Designing a nanobody against a bacterial VapC family toxin

The binder covered a patch of helices and loops on a VapC family toxin from a bacterial type II toxin-antitoxin system. This surface combined exposed hydrophobic side chains with a cluster of acidic ones, and the nanobody met it through CDR3 and CDR2. All structures and binding outcomes here were computed, and none was measured.

Target sequence: MGMNIVLDTNAVLYFLAGRLVDPLPLADYYISVITEIELLSYPLLNKDEETEIIAFLNDVTVLDLTKDVKKSAIYFRRHYRLKLPDALIVATAYSLKATLFTNDIKLLNIAELQVQGLVLKVES

Starting nanobody: QVQLQESGGGLVQAGGSLRLSCAASGSTSSIYFMGWYRQAPGKEREFVAGINRRGTITYADSVKGRFTISRDNDTVYLQMNSLKPEDTAVYYCAAGLGVLSRYEDLIAYWGQGTQVTVSS

Modelled complex:
């Protein structure tokens, strides 16, 4: 079985910002359409930044919201009191039976998912 | 580990000029972006200017035409001309490690800050 990983929005941002201590493992990478929207709507993106985001989007699979994702998001939002974007991202990972990479403590505690944190480079 | 040291702050009359410097030391080969943020009393920290390894320069609208950022190796300079009392703030040097790293929450290293005070 090949490894399927969903990255939440902040995980993608840390990756693009060079903040990860370890390279991302070899896997099939997915993001929610919510994450795509959040990345491309960053304020005042310059050309280098936009080019990097587009290159990343071409290297991953972006998943649209389906009926199953919607049903799961309602459950996760109620049960874990998640903000709507988080609930949709979690539901995307759940529906795909993927591992979710996130440093959000609320998401790390979701029992129904395989969830893994990312080690970030130490701040000065 | 990267360390950033600001210098050049001080007190200046409106219309005057100051030149800030930020020297990076340590594992500086990992630095992609260097720049400046500022924080006035009671306000959120805001981006001022930055330069990346490809030579792309970005300025906040409030400083365009008055401030010039430049880089010499691991030292970044901010030439501040036509200073206004509104420029009064603590100025922080910032360093980022990747192309998408100039946003405040993604900055990897911060300096201690240097006070700039512009009197009217």
């Amino acid at each position: 079985m090949g490894m399927n990983i969903v990255l939440d929005t902040n995980a993608v941002l840390y990756f693009l910002a060079g903040r990860l201590v370890d390279p991302l493992p070899l896997a099939d990478y997915y993001i929610s359409v919510i994450t795509e929207i959040e990345l491309l709507s960053y304020p005042l993106l310059n050309k280098d930044e936009e080019t990097e985001i587009i290159a990343f989007l071409n290297d991953v699979t972006v998943l649209d919201l389906t009926k199953d994702v919607k049903k799961s998001a309602i459950y996760f939002r109620r049960h874990y009191r998640l903000k709507l974007p988080d609930a949709l991202i979690v539901a995307t990972a759940y529906s795909l039976k993927a591992t979710l990479f996130t440093n959000d403590i609320k998401l790390l505690n979701i029992a129904e998912l395989q969830v893994q944190g990312l080690v970030l480079k130490v701040e000065s | 580990q990267v360390q950033l040291q600001e210098s050049g702050g001080g007190l200046v009359q409106a219309g005057g000029s100051l030149r800030l410097s930020c020297a990076a030391s340590g594992s500086t080969s990992s630095i992609y972006f260097m720049g400046w943020y500022r924080q006035a009393p009671g306000k959120e920290r805001e981006f001022v200017a930055g330069i990346n390894r490809r030579g792309t320069i970005t300025y906040a609208d409030s400083v365009k035409g008055r401030f010039t950022i430049s880089r010499d190796n691991d030292t970044v300079y901010l030439q501040m001309n036509s200073l206004k009392p509104e420029d009064t703030a603590v100025y922080y040097c910032a360093a980022g490690l990747g192309v998408l790293s100039r946003y405040e929450d993604l900055i990897a290293y911060w300096g201690q800050g240097t006070q700039v005070t512009v009197s009217s």

Residues are numbered sequentially along each chain, without an antibody numbering scheme. Every edit was made in the binder, in CDR3 unless noted. Each candidate was built from the current lead, the best design up to that point, and compared with it.

1. A108F on the binder sent predicted binding down relative to the starting design. The alanine had only grazed target R19 and E123. A phenyl ring offered more surface, but the candidate could not be placed reliably on the target, and those faint contacts did not explain why.

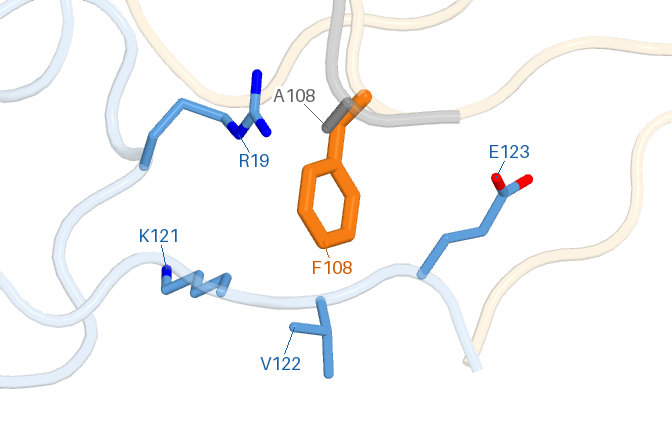
Close-up of A108F near target R19, K121, V122 and E123, with the old side chain gray, the new one orange and target residues blue. Dashes in these pictures mark polar contacts in a single prediction; the text counts only contacts that most of the models share.

2. Once T56Y in CDR2, G98F and A108L were made, the binder was predicted to grip far more loosely. T56 had hydrogen-bonded to target D48, and G98 had paired backbone to backbone with target A17. No dependable complex emerged. A ring replacing glycine may have crowded that close approach, although no edit was tested separately.

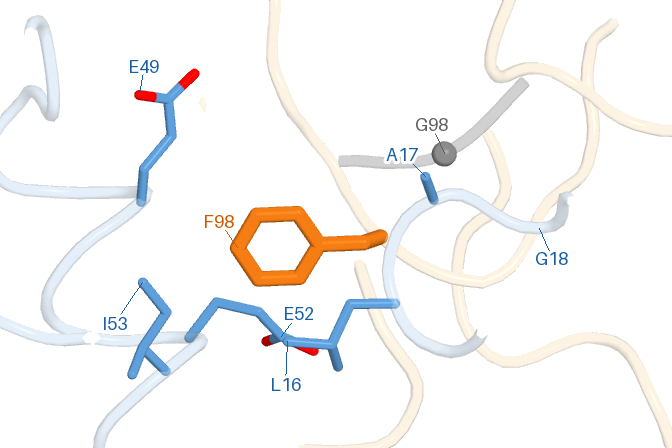
G98F beside target L16, A17 and G18.

3. Computed against the current lead, R102W was strongly negative for binding. The arginine had formed a salt bridge with target E49 and a hydrogen bond to the backbone of target L44. Tryptophan gave up the positive charge, apparently without compensation in this sequence, and the binder's position became uncertain.

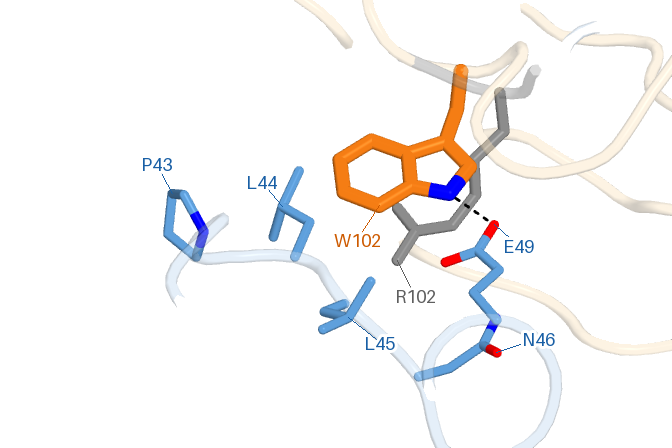
R102W with target L44, L45 and E49.

4. According to the prediction, L97W, L100F and Y109R made the binder much worse at holding the target. L97 had rested against target G18, L100 against target L16, E49 and I53, and Y109 against target E123 and S124. With no trustworthy model of the complex, the added bulk and the new charge both remained possible causes.

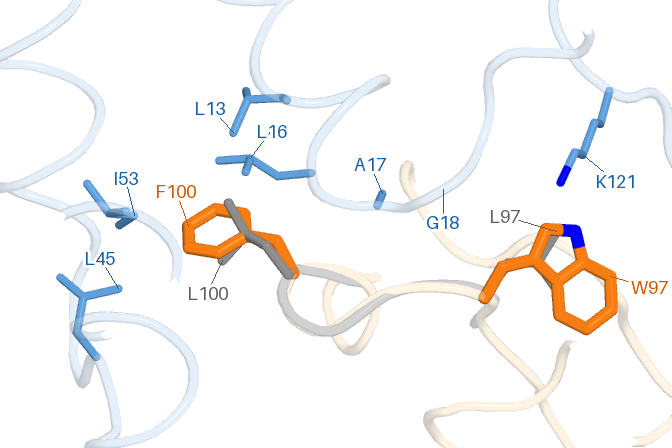
L100F and L97W near target L16, G18, I53 and K121.

5. With V99I, L100M and D105E, predicted binding went up, and this candidate became the current lead. I99 kept valine's contacts and added side-chain contact and a backbone hydrogen bond with target L16. Flexible M100 spread farther than leucine, reaching target A17, Y42 and L45. E105 hydrogen-bonded to target Y42, whereas the shorter aspartate had merely brushed target R19. Binder L97 also met target K121. Extra reach plausibly helped, but the credit belonged to the set.

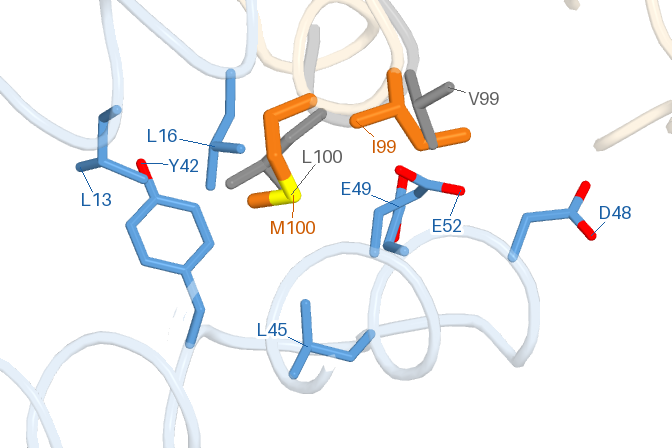
L100M and V99I among target L16, Y42, L45, E49 and E52.

6. Once Y103K was made, the modelled grip was far looser than that of the current lead. The tyrosine had lain against target Y42 and E49, with hydrogen bonds to E49 and the backbone of target P43. Lysine gave no clear binding arrangement, suggesting that the ring and its polar contacts were hard to replace in this setting.

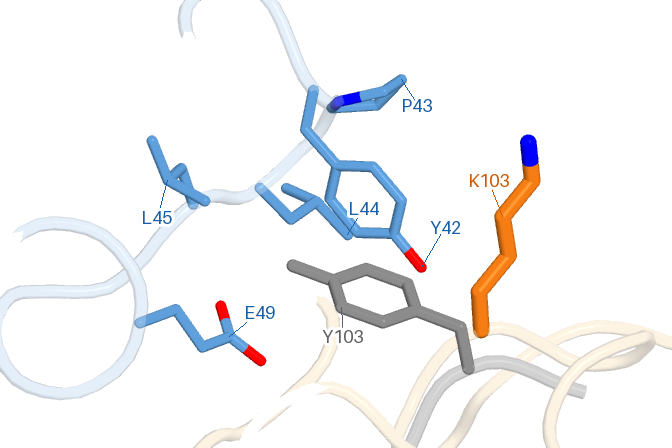
Y103K near target Y42, P43 and E49.

7. The computed outcome of I99A, L106A and I107Q was sharply negative for binding. I99 had contacted target L16, D48, E49 and E52, and L106 had covered target L13, Y14 and A17, while I107 scarcely reached target R19. The complex was left unresolved. The alanines probably removed useful hydrophobic surface, though the effects could not be separated.

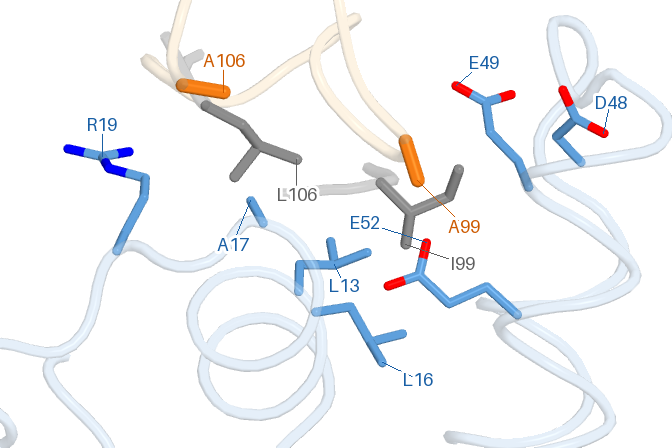
I99A and L106A with target L13, L16, A17, E49 and E52.

8. M100W, R102Y and Y103N were predicted to leave the binder much worse at holding the target, and no convincing placement was found. All three original residues had engaged target E49, and M100 had also fitted among target L16, Y42, L45 and I53. The edits exchanged a flexible chain for a bulky ring, removed a salt bridge and shortened residue 103, any of which could have contributed.

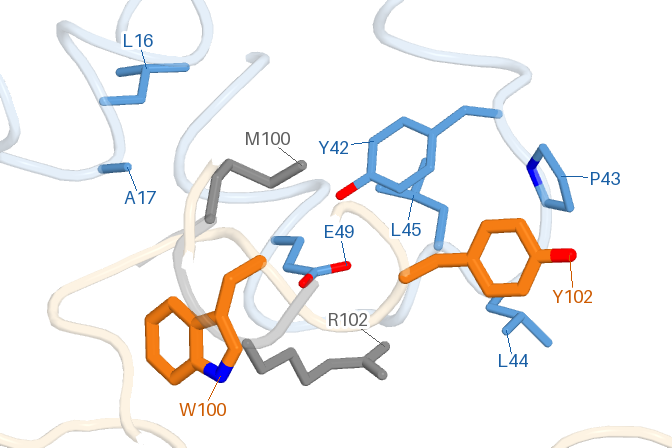
M100W and R102Y near target L16, Y42, L44, L45 and E49.

9. T56S in CDR2, with I99V and E105D, brought predicted binding down. Each edit removed one carbon. S56 lost the hydrogen bond to target D48, V99 lost side-chain contact with target L16 and D48, and D105 no longer bonded to target Y42. Binder Y109 also left target V122. A new backbone hydrogen bond between binder W110 and target S124 apparently did not offset these losses.

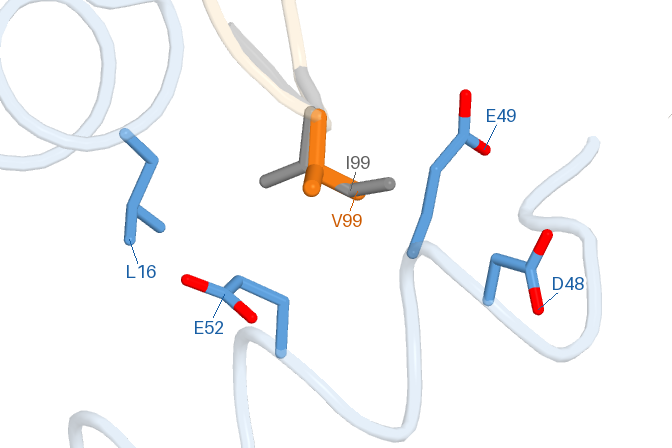
I99V beside target L16, D48, E49 and E52.

10. Once M100L, R102W and A108F were made, the binder was expected to grip more tightly, and this candidate became the current lead. W102 gave up the salt bridge but lay against target Y42, L44, L45 and E49, hydrogen-bonding to E49. L100 withdrew from methionine's broad patch to target E49 alone, forming a backbone hydrogen bond there. F108 covered target R19, K121, V122 and E123, far more than alanine had. Binder framework residue F47 and nearby T58 met target L44, and T56 met target N46, while binder L97, I99 and S101 each shed contact. R102W and A108F had each fared poorly alone in the starting design, so their value apparently depended on each other or on I99 and E105.

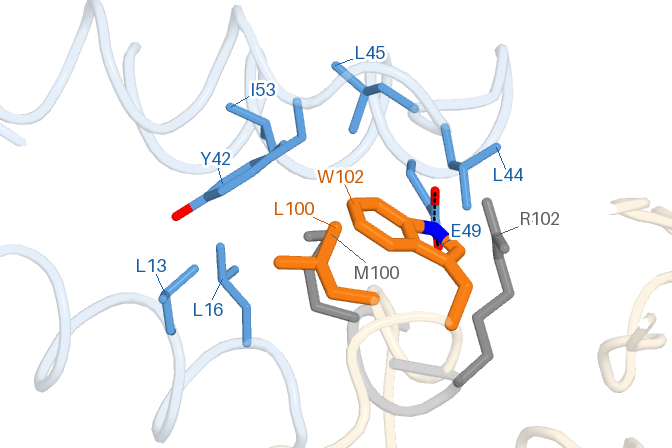
M100L and R102W among target L16, Y42, L44, L45 and E49.

11. Computed against the current lead, I99V, W102R and F108A were heavily negative for binding. R102 recovered its salt bridge to target E49, and binder L100 and Y103 regained earlier contacts. However, V99 lost side-chain contact with target L16, A108 only skimmed the surface, and binder F47 and T58 left target L44. Broad nonpolar coverage seemed to be worth more than the restored charge pair.

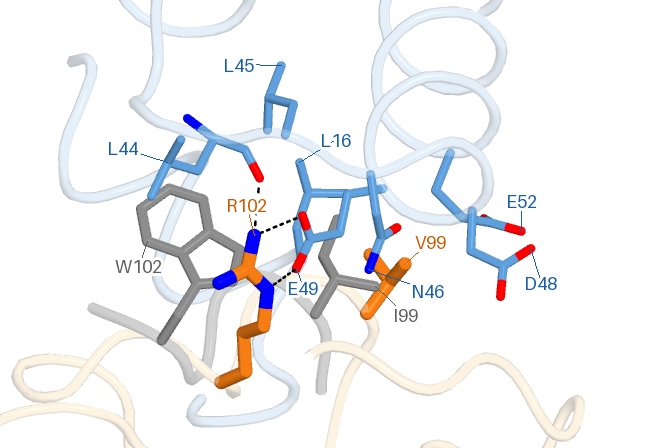
W102R and I99V with target L16, L44, L45, E49 and E52.

12. According to the prediction, I99F made the binder far worse at holding the target. Isoleucine had sat among target L16, E49 and E52, with its backbone bonded to L16. Phenylalanine yielded no reliable complex, perhaps because a rigid ring could not fit where the compact branched chain had.

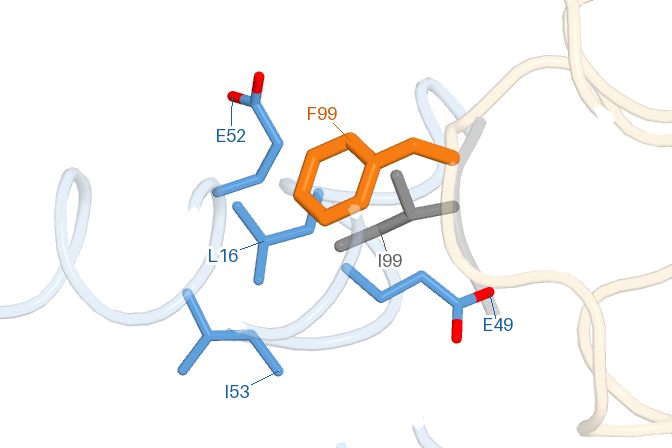
I99F near target L16, E49, E52 and I53.

13. Y103K on the binder sent predicted binding up, and this candidate became the current lead. With W102 now next to it, Y103 had lost its earlier hydrogen bonds and lay only against target L13. Lysine kept that contact and added target Y42, probably through its long hydrocarbon stem. The edit that had been so costly in candidate 6 seemingly had little left to disrupt.

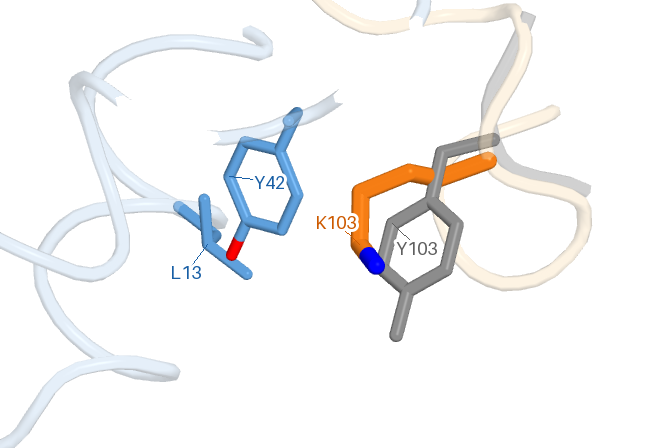
Y103K beside target L13 and Y42.

14. Once L100I, S101Q and I107L were made, the predicted grip was far looser. L100 had contacted target E49 and formed a backbone hydrogen bond with it, while S101 and I107 had been marginal to target E49 and R19, respectively. The binder could not be positioned with confidence. Branching nearer the backbone at position 100 may have disturbed the loop, but the contacts did not identify a cause.

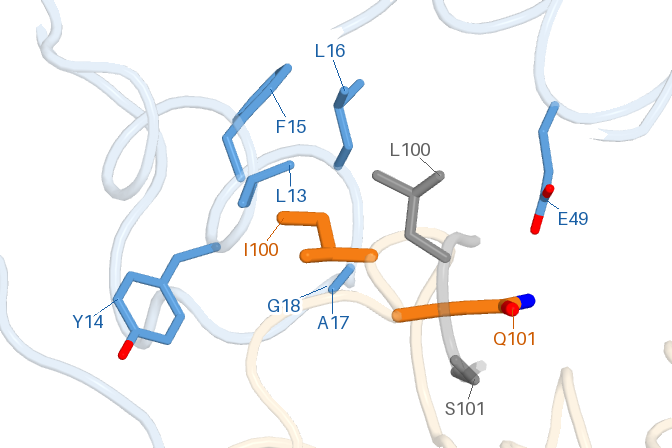
L100I and S101Q, laid onto the earlier design's pose, near target L13, L16, A17 and E49.

15. The computed outcome of I99H was strongly negative for binding, with no well-defined complex. Histidine put a polar ring where isoleucine had met target L16, E49 and E52. Taken with I99F, this suggested that the site suited an aliphatic chain better than a ring, despite the nearby acids.

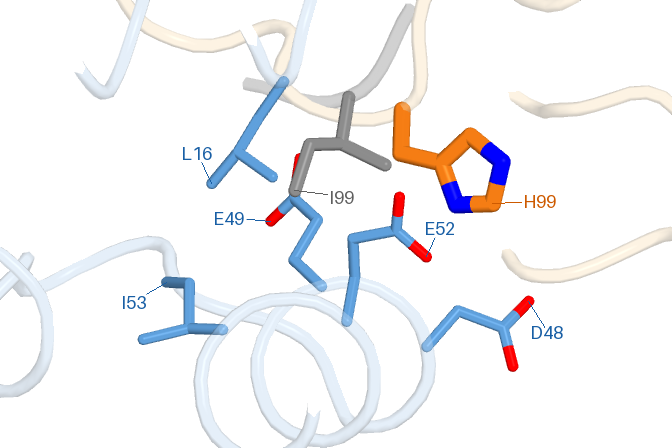
I99H with target L16, D48, E49 and E52.

Candidate 13 was the best design overall, carrying V99I, R102W, Y103K, D105E and A108F. Its interface was modelled with confidence, and its predicted binding was far better than that of the starting nanobody.

Final nanobody: QVQLQESGGGLVQAGGSLRLSCAASGSTSSIYFMGWYRQAPGKEREFVAGINRRGTITYADSVKGRFTISRDNDTVYLQMNSLKPEDTAVYYCAAGLGILSWKEELIFYWGQGTQVTVSS

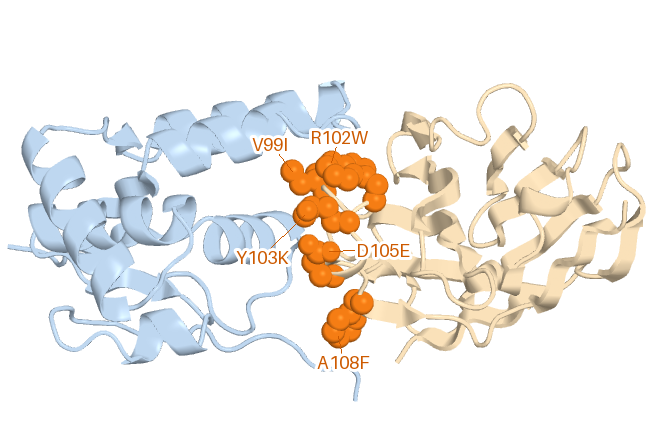
The whole final complex, with the target pale blue, the binder pale orange and side chains that differ from the start as orange spheres.

On this target, the predictions favored broad nonpolar contact framed by polar anchors. Binder N52, R54 and T56 supplied hydrogen bonds and a salt bridge to target D48, while the backbones of G98 and I99 paired with target A17 and L16. The preferred side chains were isoleucine at 99, leucine at 100 beside target E49, and leucine at 106 over target L13, Y14 and A17. Large aromatics at 102 and 108 covered the target loops around L44 and V122, but were favored only together and alongside I99 and E105. In that setting lysine suited position 103, and E105 made a backbone hydrogen bond with target R19.

The predictions argued against rings at 99, against adding either aromatic alone to the starting design, and against replacing Y103 while it still held its hydrogen bonds. Bulky residues at 98 or 100 and alanine at 106 also looked unfavorable, though they were tested only in combination with other edits.